# Fitting a minibinder to a CoA pyrophosphatase

The starting design is a 78-residue minibinder that lies along an exposed strand of a CoA pyrophosphatase from a Dehalococcoidia bacterium. All structures and binding effects here are presumably sensible estimates from a structure prediction model, and none has been measured.

Target sequence: MPTQAMPATTVESAIRQALVRHRKRSIDDSSMARAGVLVLVYPKDGMPHMLFNKRSEHVEKHKGEIAFPGGGWESGDATILDTALRETWEEMSIDPADVTVLGELDDIITISDFVVTPYVGAIPGGYDFKPNIEVAEVVEVPLEAILNGRNLRDDTRLVNGRVERRATYAHNGHLIWGATGMMLEGFVRILKTIDDGEDLWKT

Starting binder sequence: MDEDDKTGYIIIFRNEKGELAAVHTNVLPNESEDFAVNVARIQIEEDDEDGTEYELVAVLKVPVKIDDEELRESFERV

Computed backbone of the complex, before any changes:
């Protein structure tokens, strides 16, 4: 018998409501590979945190890249959510049964031609993450640090005569950019629609 | 009341062909010059599908805000 789960935090309920109001932009392009990721929120040290992983330095591509857990669709996956849950379990040992899905962010296209669907979810505090060989580091970021405008960087690069703006987030020496940064920026926009957003970060 | 506690940098690299690239980035007081260099290297190298090797040639302290012309002119300082 399903019962309505007890709200884990005020933050979880607020995020769910904001995602219900969000009009997701979906990308339907059968020529591209599909991927799913989990944008996980959980209590830690009395405040909400987000989970990322840092890719191993031993891989040729994406060395040291900060990413949400997740990966590419495989034929055994019934949905892209199933993909996100399976890959997160493989990478971090997070049981799909422990994930409460709160909603979705907009699809994005990566430079590697994947359509990525981000799913926002909650897990219990105190989770024992057990990263696999492809994960060099578990990166836990306070949600307040993501919402704090001081951690947003508007860097500019000049390469091959072209000047480009590069918005990124930084926390404790980790740089979050690229596809992960785009998804995070979308999440931040949704979080900022919460009327009591600053109240979520106080206390 | 710290009104402006960031430090601006231009980090300049040179590839094996002698071509220059640069990044303007700001760091917080608890972030080092080495962090700024690491940020800049990631940004120069990530979009480079050819795997171009870049060597650090200069780290310049600059204002937190600069325009595109100042960034372009930084190459004259190396």
């Amino acid at each position: 018998m399903p019962t309505q789960a007890m709200p884990a935090t005020t933050v979880e309920s607020a995020i769910r409501q904001a995602l219900v109001r969000h009009r997701k932009r979906s990308i339907d392009d059968s020529s591209m590979a599909r991927a799913g990721v989990l944008v996980l929120v959980y209590p830690k040290d009395g405040m909400p945190h987000m989970l990322f992983n840092k890719r191993s330095e031993h891989v040729e591509k994406h060395k040291g890249e900060i990413a949400f857990p997740g990966g590419g669709w495989e034929s055994g996956d019934a949905t892209i959510l199933d993909t996100a849950l399976r890959e997160t379990w493989e990478e971090m040992s997070i049981d799909p049964a422990d994930v409460t899905v709160l909603g979705e962010l907009d699809d994005i296209i990566t430079i590697s031609d994947f359509v990525v669907t981000p799913y926002v979810g909650a897990i219990p505090g105190g989770y024992d993450f057990k990263p696999n060989i492809e994960v060099a580091e578990v990166v836990e970021v306070p949600l307040e640090a993501i919402l704090n405008g001081r951690n947003l960087r508007d860097d500019t690069r000049l390469v091959n005569g072209r000047v480009e703006r590069r918005a990124t987030y930084a926390h404790n020496g980790h740089l979050i950019w690229g596809a992960t940064g785009m998804m995070l920026e979308g999440f931040v926009r949704i979080l900022k629609t919460i009327d009591d957003g600053e109240d979520l970060w106080k206390t | 009341m710290d009104e402006d506690d960031k430090t601006g940098y231009i980090i300049i690299f040179r590839n094996e062909k002698g071509e220059l690239a640069a990044v303007h980035t700001n760091v917080l007081p608890n972030e080092s010059e080495d962090f700024a260099v690491n940020v800049a290297r990631i940004q120069i190298e990530e979009d480079d599908e050819d795997g171009t090797e870049y060597e650090l040639v200069a780290v310049l302290k600059v204002p937190v805000k600069i325009d595109d012309e100042e960034l372009r002119e930084s190459f004259e300082r190396v």

The binder's strand 2 pairs with the target's strand, with backbone hydrogen bonds from Ala22 and His24 to the target's Leu158 and Thr156. Helix 1 lies against the target's Leu175 and Trp177, and helix 2 covers its Leu158. From the binder's loops, Asp5 and Glu31 form salt bridges with the target's Arg150 and Arg153.

Each trial mutates the parent, the best design so far. Residues numbered above 78 always belong to the target, and lower numbers belong to the binder unless stated otherwise.

## The loops and helix 1

Trial 1. What happens with Lys6→Arg and Asp48→Gly in loops, Val39→Ile in helix 1 and Asp68→Glu in helix 2?

Result: The design is more likely to bind, by the model, and becomes the parent. Lys6 only grazed the target, whereas Arg6 rests against Arg150 and hydrogen-bonds to the backbone of Gly149, Arg150 and Leu152. Arginine's several donors suit such a loop, even with the positive Arg153 nearby. Ile39 keeps Leu175 and adds Arg153, Glu68 gives up a salt bridge to Arg165, and position 48 stays out of contact. Arg6 is a plausible source of the gain, but it is not tested alone.

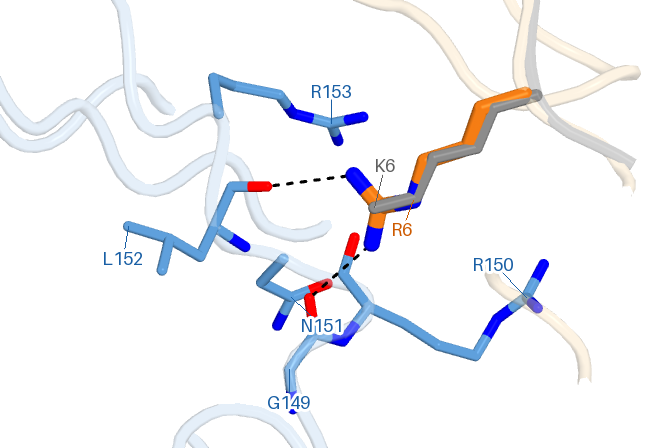
Lys6→Arg beside the target's Gly149 to Arg153, with the old side chain in gray, the new one in orange and target residues in blue. The close-ups each come from a single predicted structure, whose polar contacts are dashed; only those that persist from model to model count as bonds in the text.

Trial 2. How does the design respond to Leu28→Gln in a loop and Phe35→Asp in helix 1?

Result: By the model, it is less likely to bind, so the parent stays. Gln28 trades leucine's contact with Arg153 for a hydrogen bond to the Arg150 backbone. Asp35 loses the ring's contacts with Ala170 and Leu175, and Arg6 loses much of its hold. Small nonpolar target residues probably make poor partners for a charge.

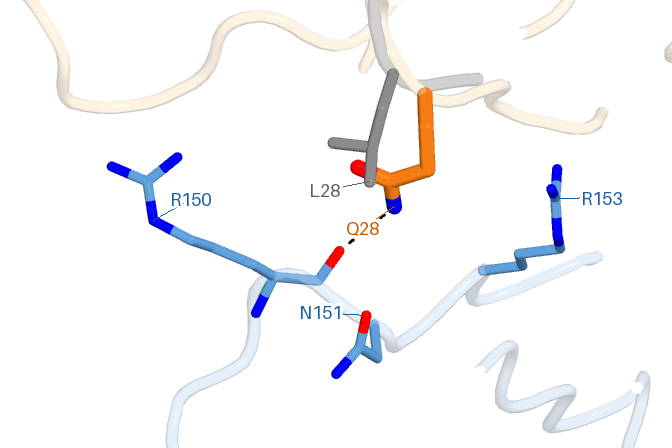
Leu28→Gln near the target's Arg150, Asn151 and Arg153.

Trial 3. What does Ile42→Asn in helix 1 do on its own?

Result: The model rates this design more likely to bind, and it is the new parent. Ile42 touched Leu175 and Trp177, and Asn42 keeps only the tryptophan. Nearby, Phe35 gains Gly173, Gln43 settles against Asp155, and Ile39 moves from Arg153 to Thr168. The helix may seat better with asparagine here, though that is an inference.

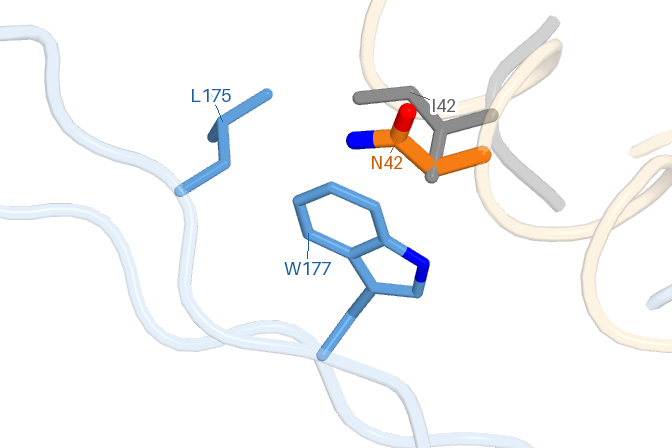
Ile42→Asn beside the target's Leu175 and Trp177.

Trial 4. What follows from Arg6→Gln in the first loop and Ile39→Leu in helix 1?

Result: The variant is far less likely to bind, by the model, and is discarded. It cannot be placed reliably on the target. Glutamine may be too short to reproduce arginine's backbone hydrogen bonds, and leucine branches differently against Thr168 and Leu175. Either could be responsible.

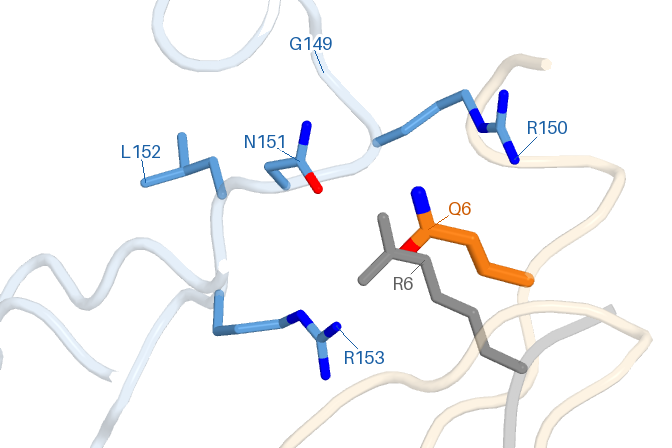
Arg6→Gln by the target's loop from Gly149 to Arg153.

## The loop before helix 1

Trial 5. What is the effect of Glu31→Asn alone?

Result: Binding becomes far less likely in the model, and the parent stays. Glu31 formed a salt bridge with Arg153, and the variant has no dependable docking position. Asparagine is both shorter and neutral, so reach or charge could be the cause.

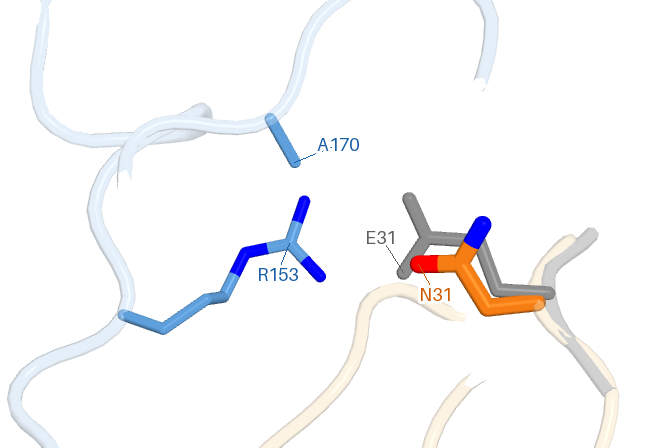
Glu31→Asn, laid onto the parent's pose, near the target's Arg153 and Ala170.

Trial 6. And what about Glu31→Gln at the same loop position?

Result: This design too is far less likely to bind, by the model, and is dropped. Its placement is again uncertain. Glutamine has nearly the size and shape of glutamate, so the two trials together suggest that the negative charge opposite Arg153 is what matters.

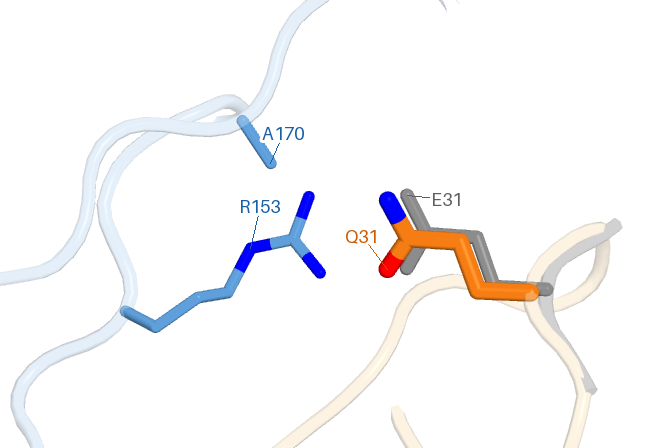
Glu31→Gln, laid onto the parent's pose, with the target's Arg153 and Ala170.

## The amino terminus and the strand pairing

Trial 7. How do Asp2→Asn and Leu28→Met in loops, Glu19→Asn in strand 2 and Arg72→Trp in helix 2 fare together?

Result: They leave the design far less likely to bind, by the model, and none is kept. Asn2 loses a salt bridge to Arg150, as does the unchanged Asp5. Met28 only brushes Arg150 and Arg153, and Asn19 loses a faint contact with Asn160. Trp72 still covers Leu158 but lacks arginine's hydrogen bond to the Gly161 backbone. The damage may be cumulative.

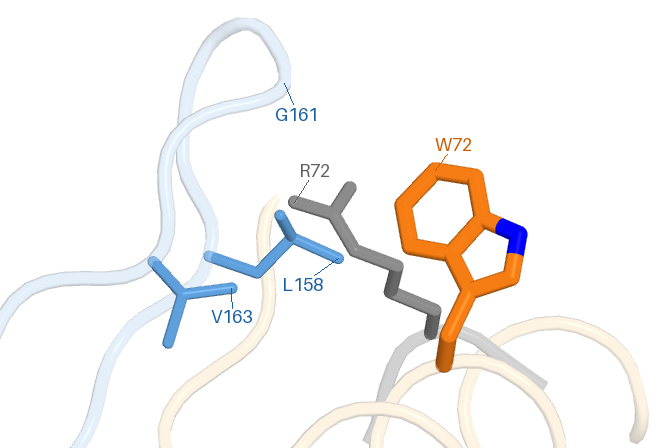
Arg72→Trp beside the target's Leu158, Gly161 and Val163.

Trial 8. What comes of Met1→Val and Thr52→Ser, both in loops?

Result: By the model, the design is more likely to bind, and it takes over as parent. Neither position holds a lasting contact with the target before or after, so the contacts do not explain the gain.

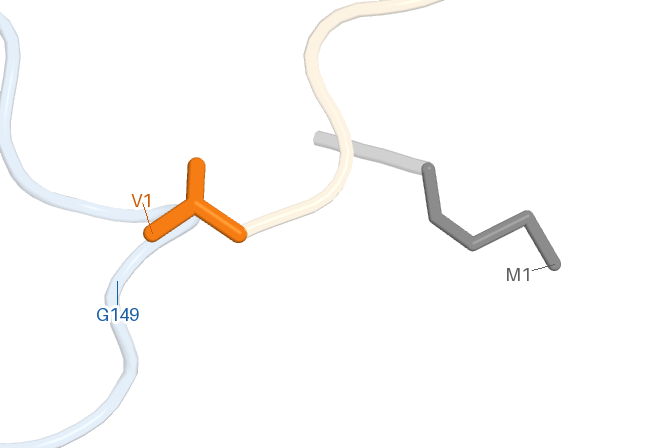
Met1→Val near the target's Gly149, with the old binder laid onto the new pose.

Trial 9. What happens with Arg6→Ile in the first loop, Glu19→Asp and Ala22→Met in strand 2, and Glu68→Leu in helix 2?

Result: The model finds this variant far less likely to bind, so it is set aside. No trustworthy arrangement emerges. Isoleucine's side chain cannot donate the hydrogen bonds that Arg6 made, and methionine adds bulk where Ala22 paired with Leu158. The changes facing Asn160 and Val163 may also contribute.

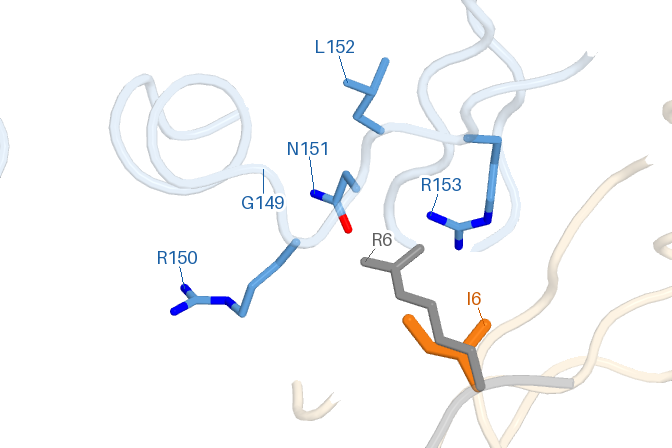
Arg6→Ile against the target's Gly149 to Arg153.

Trial 10. How does the design take Arg6→Glu in the first loop, Asn42→Pro and Gln43→His in helix 1, and Phe75→Tyr in helix 2?

Result: It is far less likely to bind, by the model, and the parent stands. His43 preserves glutamine's contacts, including hydrogen bonds to Asp155 and Thr168. Pro42 still touches Trp177, and Tyr75 adds a hydrogen bond to the Leu158 backbone. However, Glu6 lets go of the target's loop, and Asn26 loses its bond to the Arg153 backbone. Those losses are plausible causes, as is proline straining the helix.

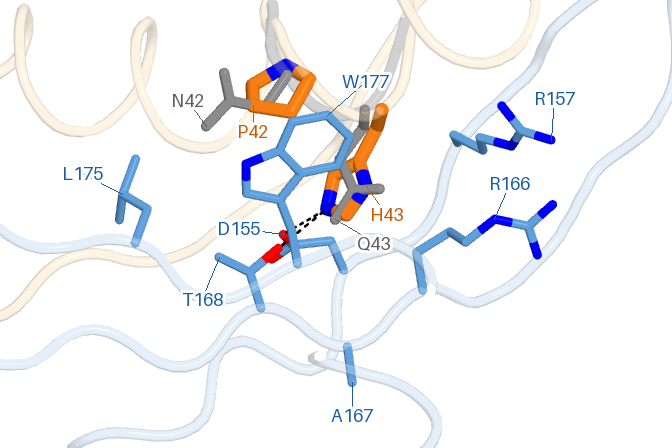
Gln43→His and Asn42→Pro among the target's Asp155, Arg166, Thr168 and Trp177.

Trial 11. What do Val23→Ile and His24→Tyr in strand 2, Glu31→Lys in a loop and Phe35→Leu in helix 1 bring?

Result: Modelled binding is far less likely, and the mutations are not carried forward. The binder's position is unresolved. Lys31 puts a positive charge where glutamate paired with Arg153, which could be enough given trials 5 and 6. That obscures any effect of larger strand residues facing Thr156 and Arg157, or of removing the ring from Leu175.

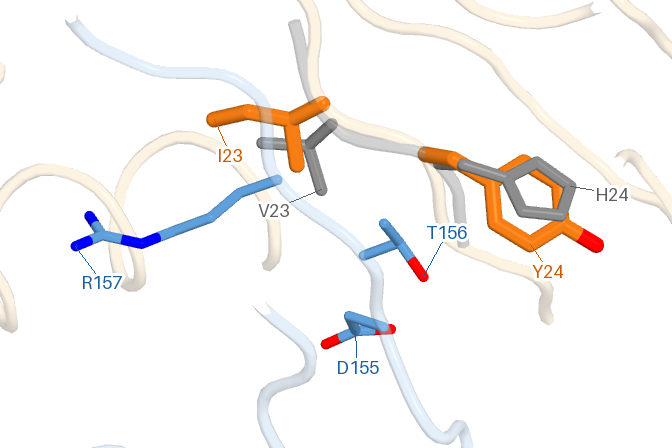
His24→Tyr and Val23→Ile, laid onto the parent's pose, along the target's Asp155, Thr156 and Arg157.

## The two helices

Trial 12. What does shortening a helix 1 side chain with Glu46→Asp do?

Result: The design is about as likely to bind as before, by the model, and the parent is retained. Asp46 loses contact with Ile111 and Gly178 and sits near the target's Glu65, but it keeps the salt bridge to Arg166. Length seems to matter little while that pairing survives.

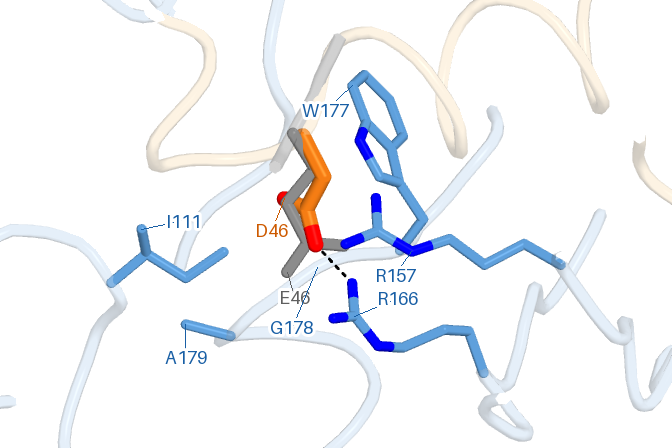
Glu46→Asp near the target's Ile111, Arg166 and Gly178.

Trial 13. What about Glu45→Gln in helix 1 with Arg72→Met in helix 2?

Result: By the model, this variant is less likely to bind, and it is not kept. Gln45 gains only glancing contact with the target's Glu65 and Trp177. Met72, like tryptophan earlier, covers Leu158 without bonding to Gly161, and Asn26 loses its bond to Arg153. Arginine may suit position 72 because it offers both a nonpolar stem and a hydrogen-bonding tip.

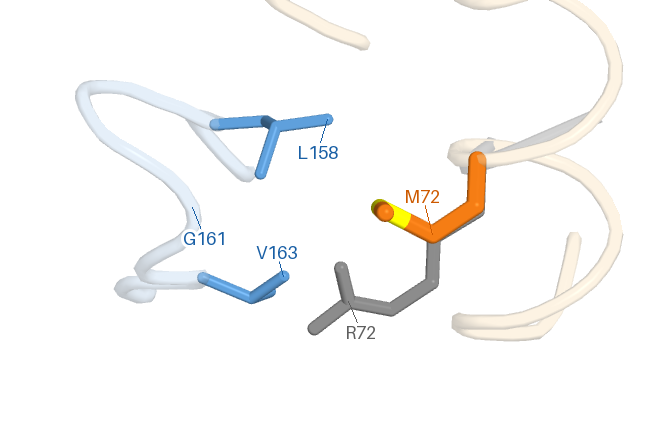
Arg72→Met beside the target's Leu158, Gly161 and Val163.

Trial 14. What happens when Glu46→Asp is combined with Phe75→His in helix 2?

Result: The design is less likely to bind in the model, leaving the parent in place. Asp46 keeps the Arg166 salt bridge and touches Trp177, while His75 loses phenylalanine's contact with Leu158. Since Glu46→Asp alone changes little, the smaller, more polar histidine is the probable cause.

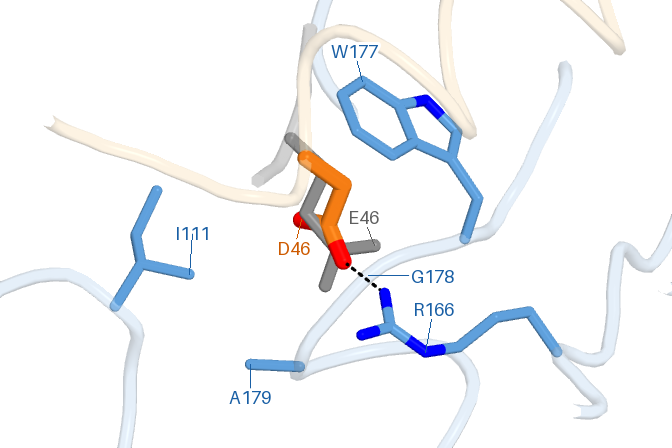
Glu46→Asp with the target's Ile111, Arg166, Trp177 and Gly178.

## Where strand 2 and helix 1 meet the target

Trial 15. How do Ala22→Met and Asn26→Gln in strand 2, Leu28→Glu in a loop and Ile39→Tyr in helix 1 work out?

Result: The model makes binding far less likely, and the variant is dropped. It gives no credible complex. In the parent, these positions meet Leu158, Arg153, Arg150, Thr168 and Leu175. Methionine, glutamine and tyrosine all add bulk, so crowding is possible, but no single mutation can be blamed.

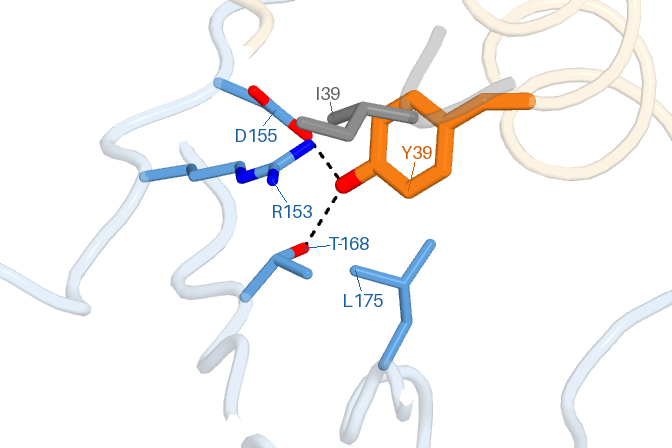
Ile39→Tyr among the target's Arg153, Asp155, Thr168 and Leu175.

Trial 16. What is the outcome of Asn26→Lys in strand 2 with Asn42→Val, Gln43→Glu and Ile44→Val in helix 1?

Result: This design is far less likely to bind, by the model, so the parent remains. Glu43 keeps the bond to Thr168, but it brings a negative charge against Asp155, where glutamine made a hydrogen bond. Lys26 bonds to the backbone of Asp154 instead of Arg153. Val42 keeps Trp177, Val44 rests on Val159, and Asp47 gains a salt bridge to Arg166. Repulsion at Asp155 may outweigh those gains.

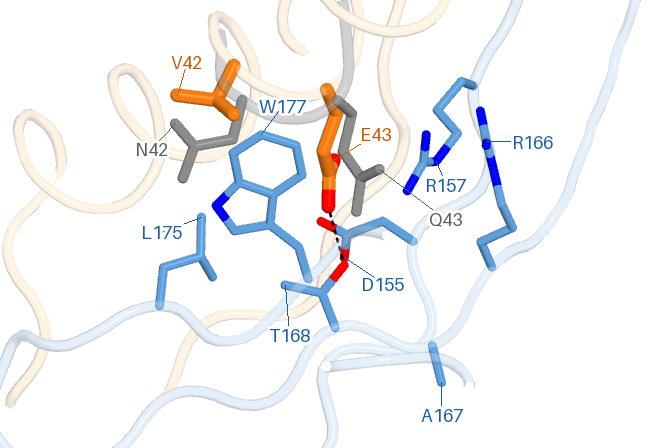
Gln43→Glu and Asn42→Val near the target's Asp155, Arg157, Thr168 and Trp177.

Trial 17. What follows from Val1→Ile and Asp5→Glu in the first loop, Asn26→His in strand 2 and Gln43→Lys in helix 1?

Result: By the model, the variant is far less likely to bind, and it is discarded. Where it would sit is unclear. Lysine might complement Asp155, but it would also lie near the positive Arg157 and Arg166. The Asp5 salt bridge to Arg150 and the Asn26 bond to Arg153 could be disturbed too.

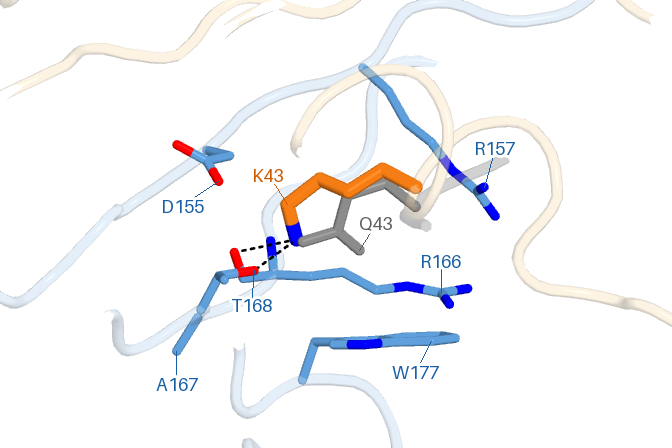
Gln43→Lys among the target's Asp155, Arg157, Arg166 and Thr168.

Trial 18. What do Asp2→Met and Asp5→Leu in the first loop do alongside Ile39→Val and Glu46→Arg in helix 1?

Result: The design is less likely to bind, by the model, and the parent is kept. Met2 and Leu5 make no stable contact with Arg150, and Val39 retains Leu175 but loses Thr168. Arg46 leaves Arg166 and skims the target's Lys63 to Glu65. The binder shifts, and new hydrogen bonds from Thr25 and Asn26 apparently do not make up for the lost salt bridges.

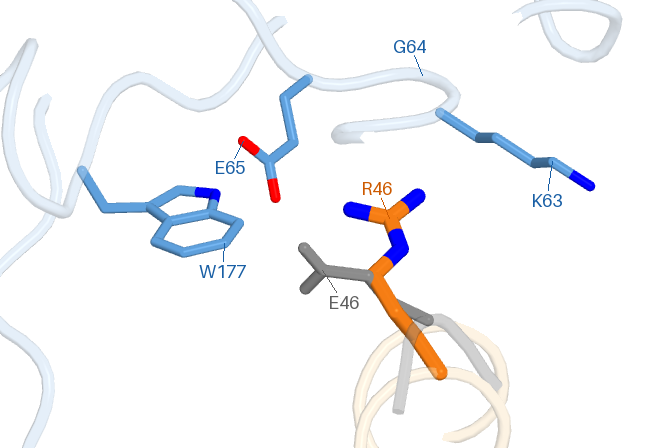
Glu46→Arg near the target's Lys63, Gly64, Glu65 and Trp177, with the old binder laid onto the new pose.

## The whole complex

The best design comes from trial 8 and carries Met1→Val, Lys6→Arg, Val39→Ile, Ile42→Asn, Asp48→Gly, Thr52→Ser and Asp68→Glu. By the model, it is far more likely to bind than the starting design, and its interface is predicted with confidence.

Final binder sequence: VDEDDRTGYIIIFRNEKGELAAVHTNVLPNESEDFAVNIARNQIEEDGEDGSEYELVAVLKVPVKIDEEELRESFERV

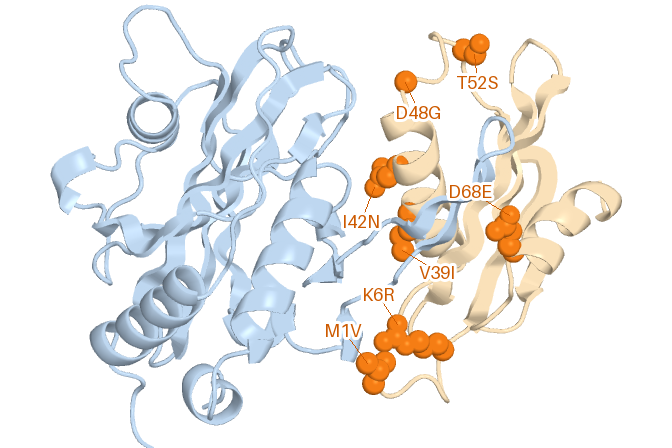
The final complex, with the target in pale blue, the binder in pale orange and side chains that differ from the start as orange spheres.

## What this target wants from a binder

The predictions favor a strand paired with the target's Thr156 to Leu158, flanked by acidic side chains that meet its arginines. The clearest case is Glu31 opposite Arg153, where even a neutral look-alike is heavily penalized. Asp5 faces Arg150, Asp47 faces Arg157, and either glutamate or aspartate at 46 serves Arg166.

They also favor hydrogen bonds to exposed target backbone from Arg6, Asn26 and Arg72, and a neutral Gln43 between Asp155 and the neighboring arginines. Nonpolar patches appear to want nonpolar cover, with Phe35 and Ile39 over Leu175, and Leu71 and Phe75 over Leu158. At position 42, beside Trp177, asparagine is preferred to isoleucine. Apart from positions 31, 42 and 46, these preferences rest on contacts and grouped mutations, so they are less certain.

The predictions argue most firmly against removing the charge at 31. More tentatively, they argue against replacing Arg6, charging position 43, making 35 or 75 smaller and polar, and adding bulk along the paired strand.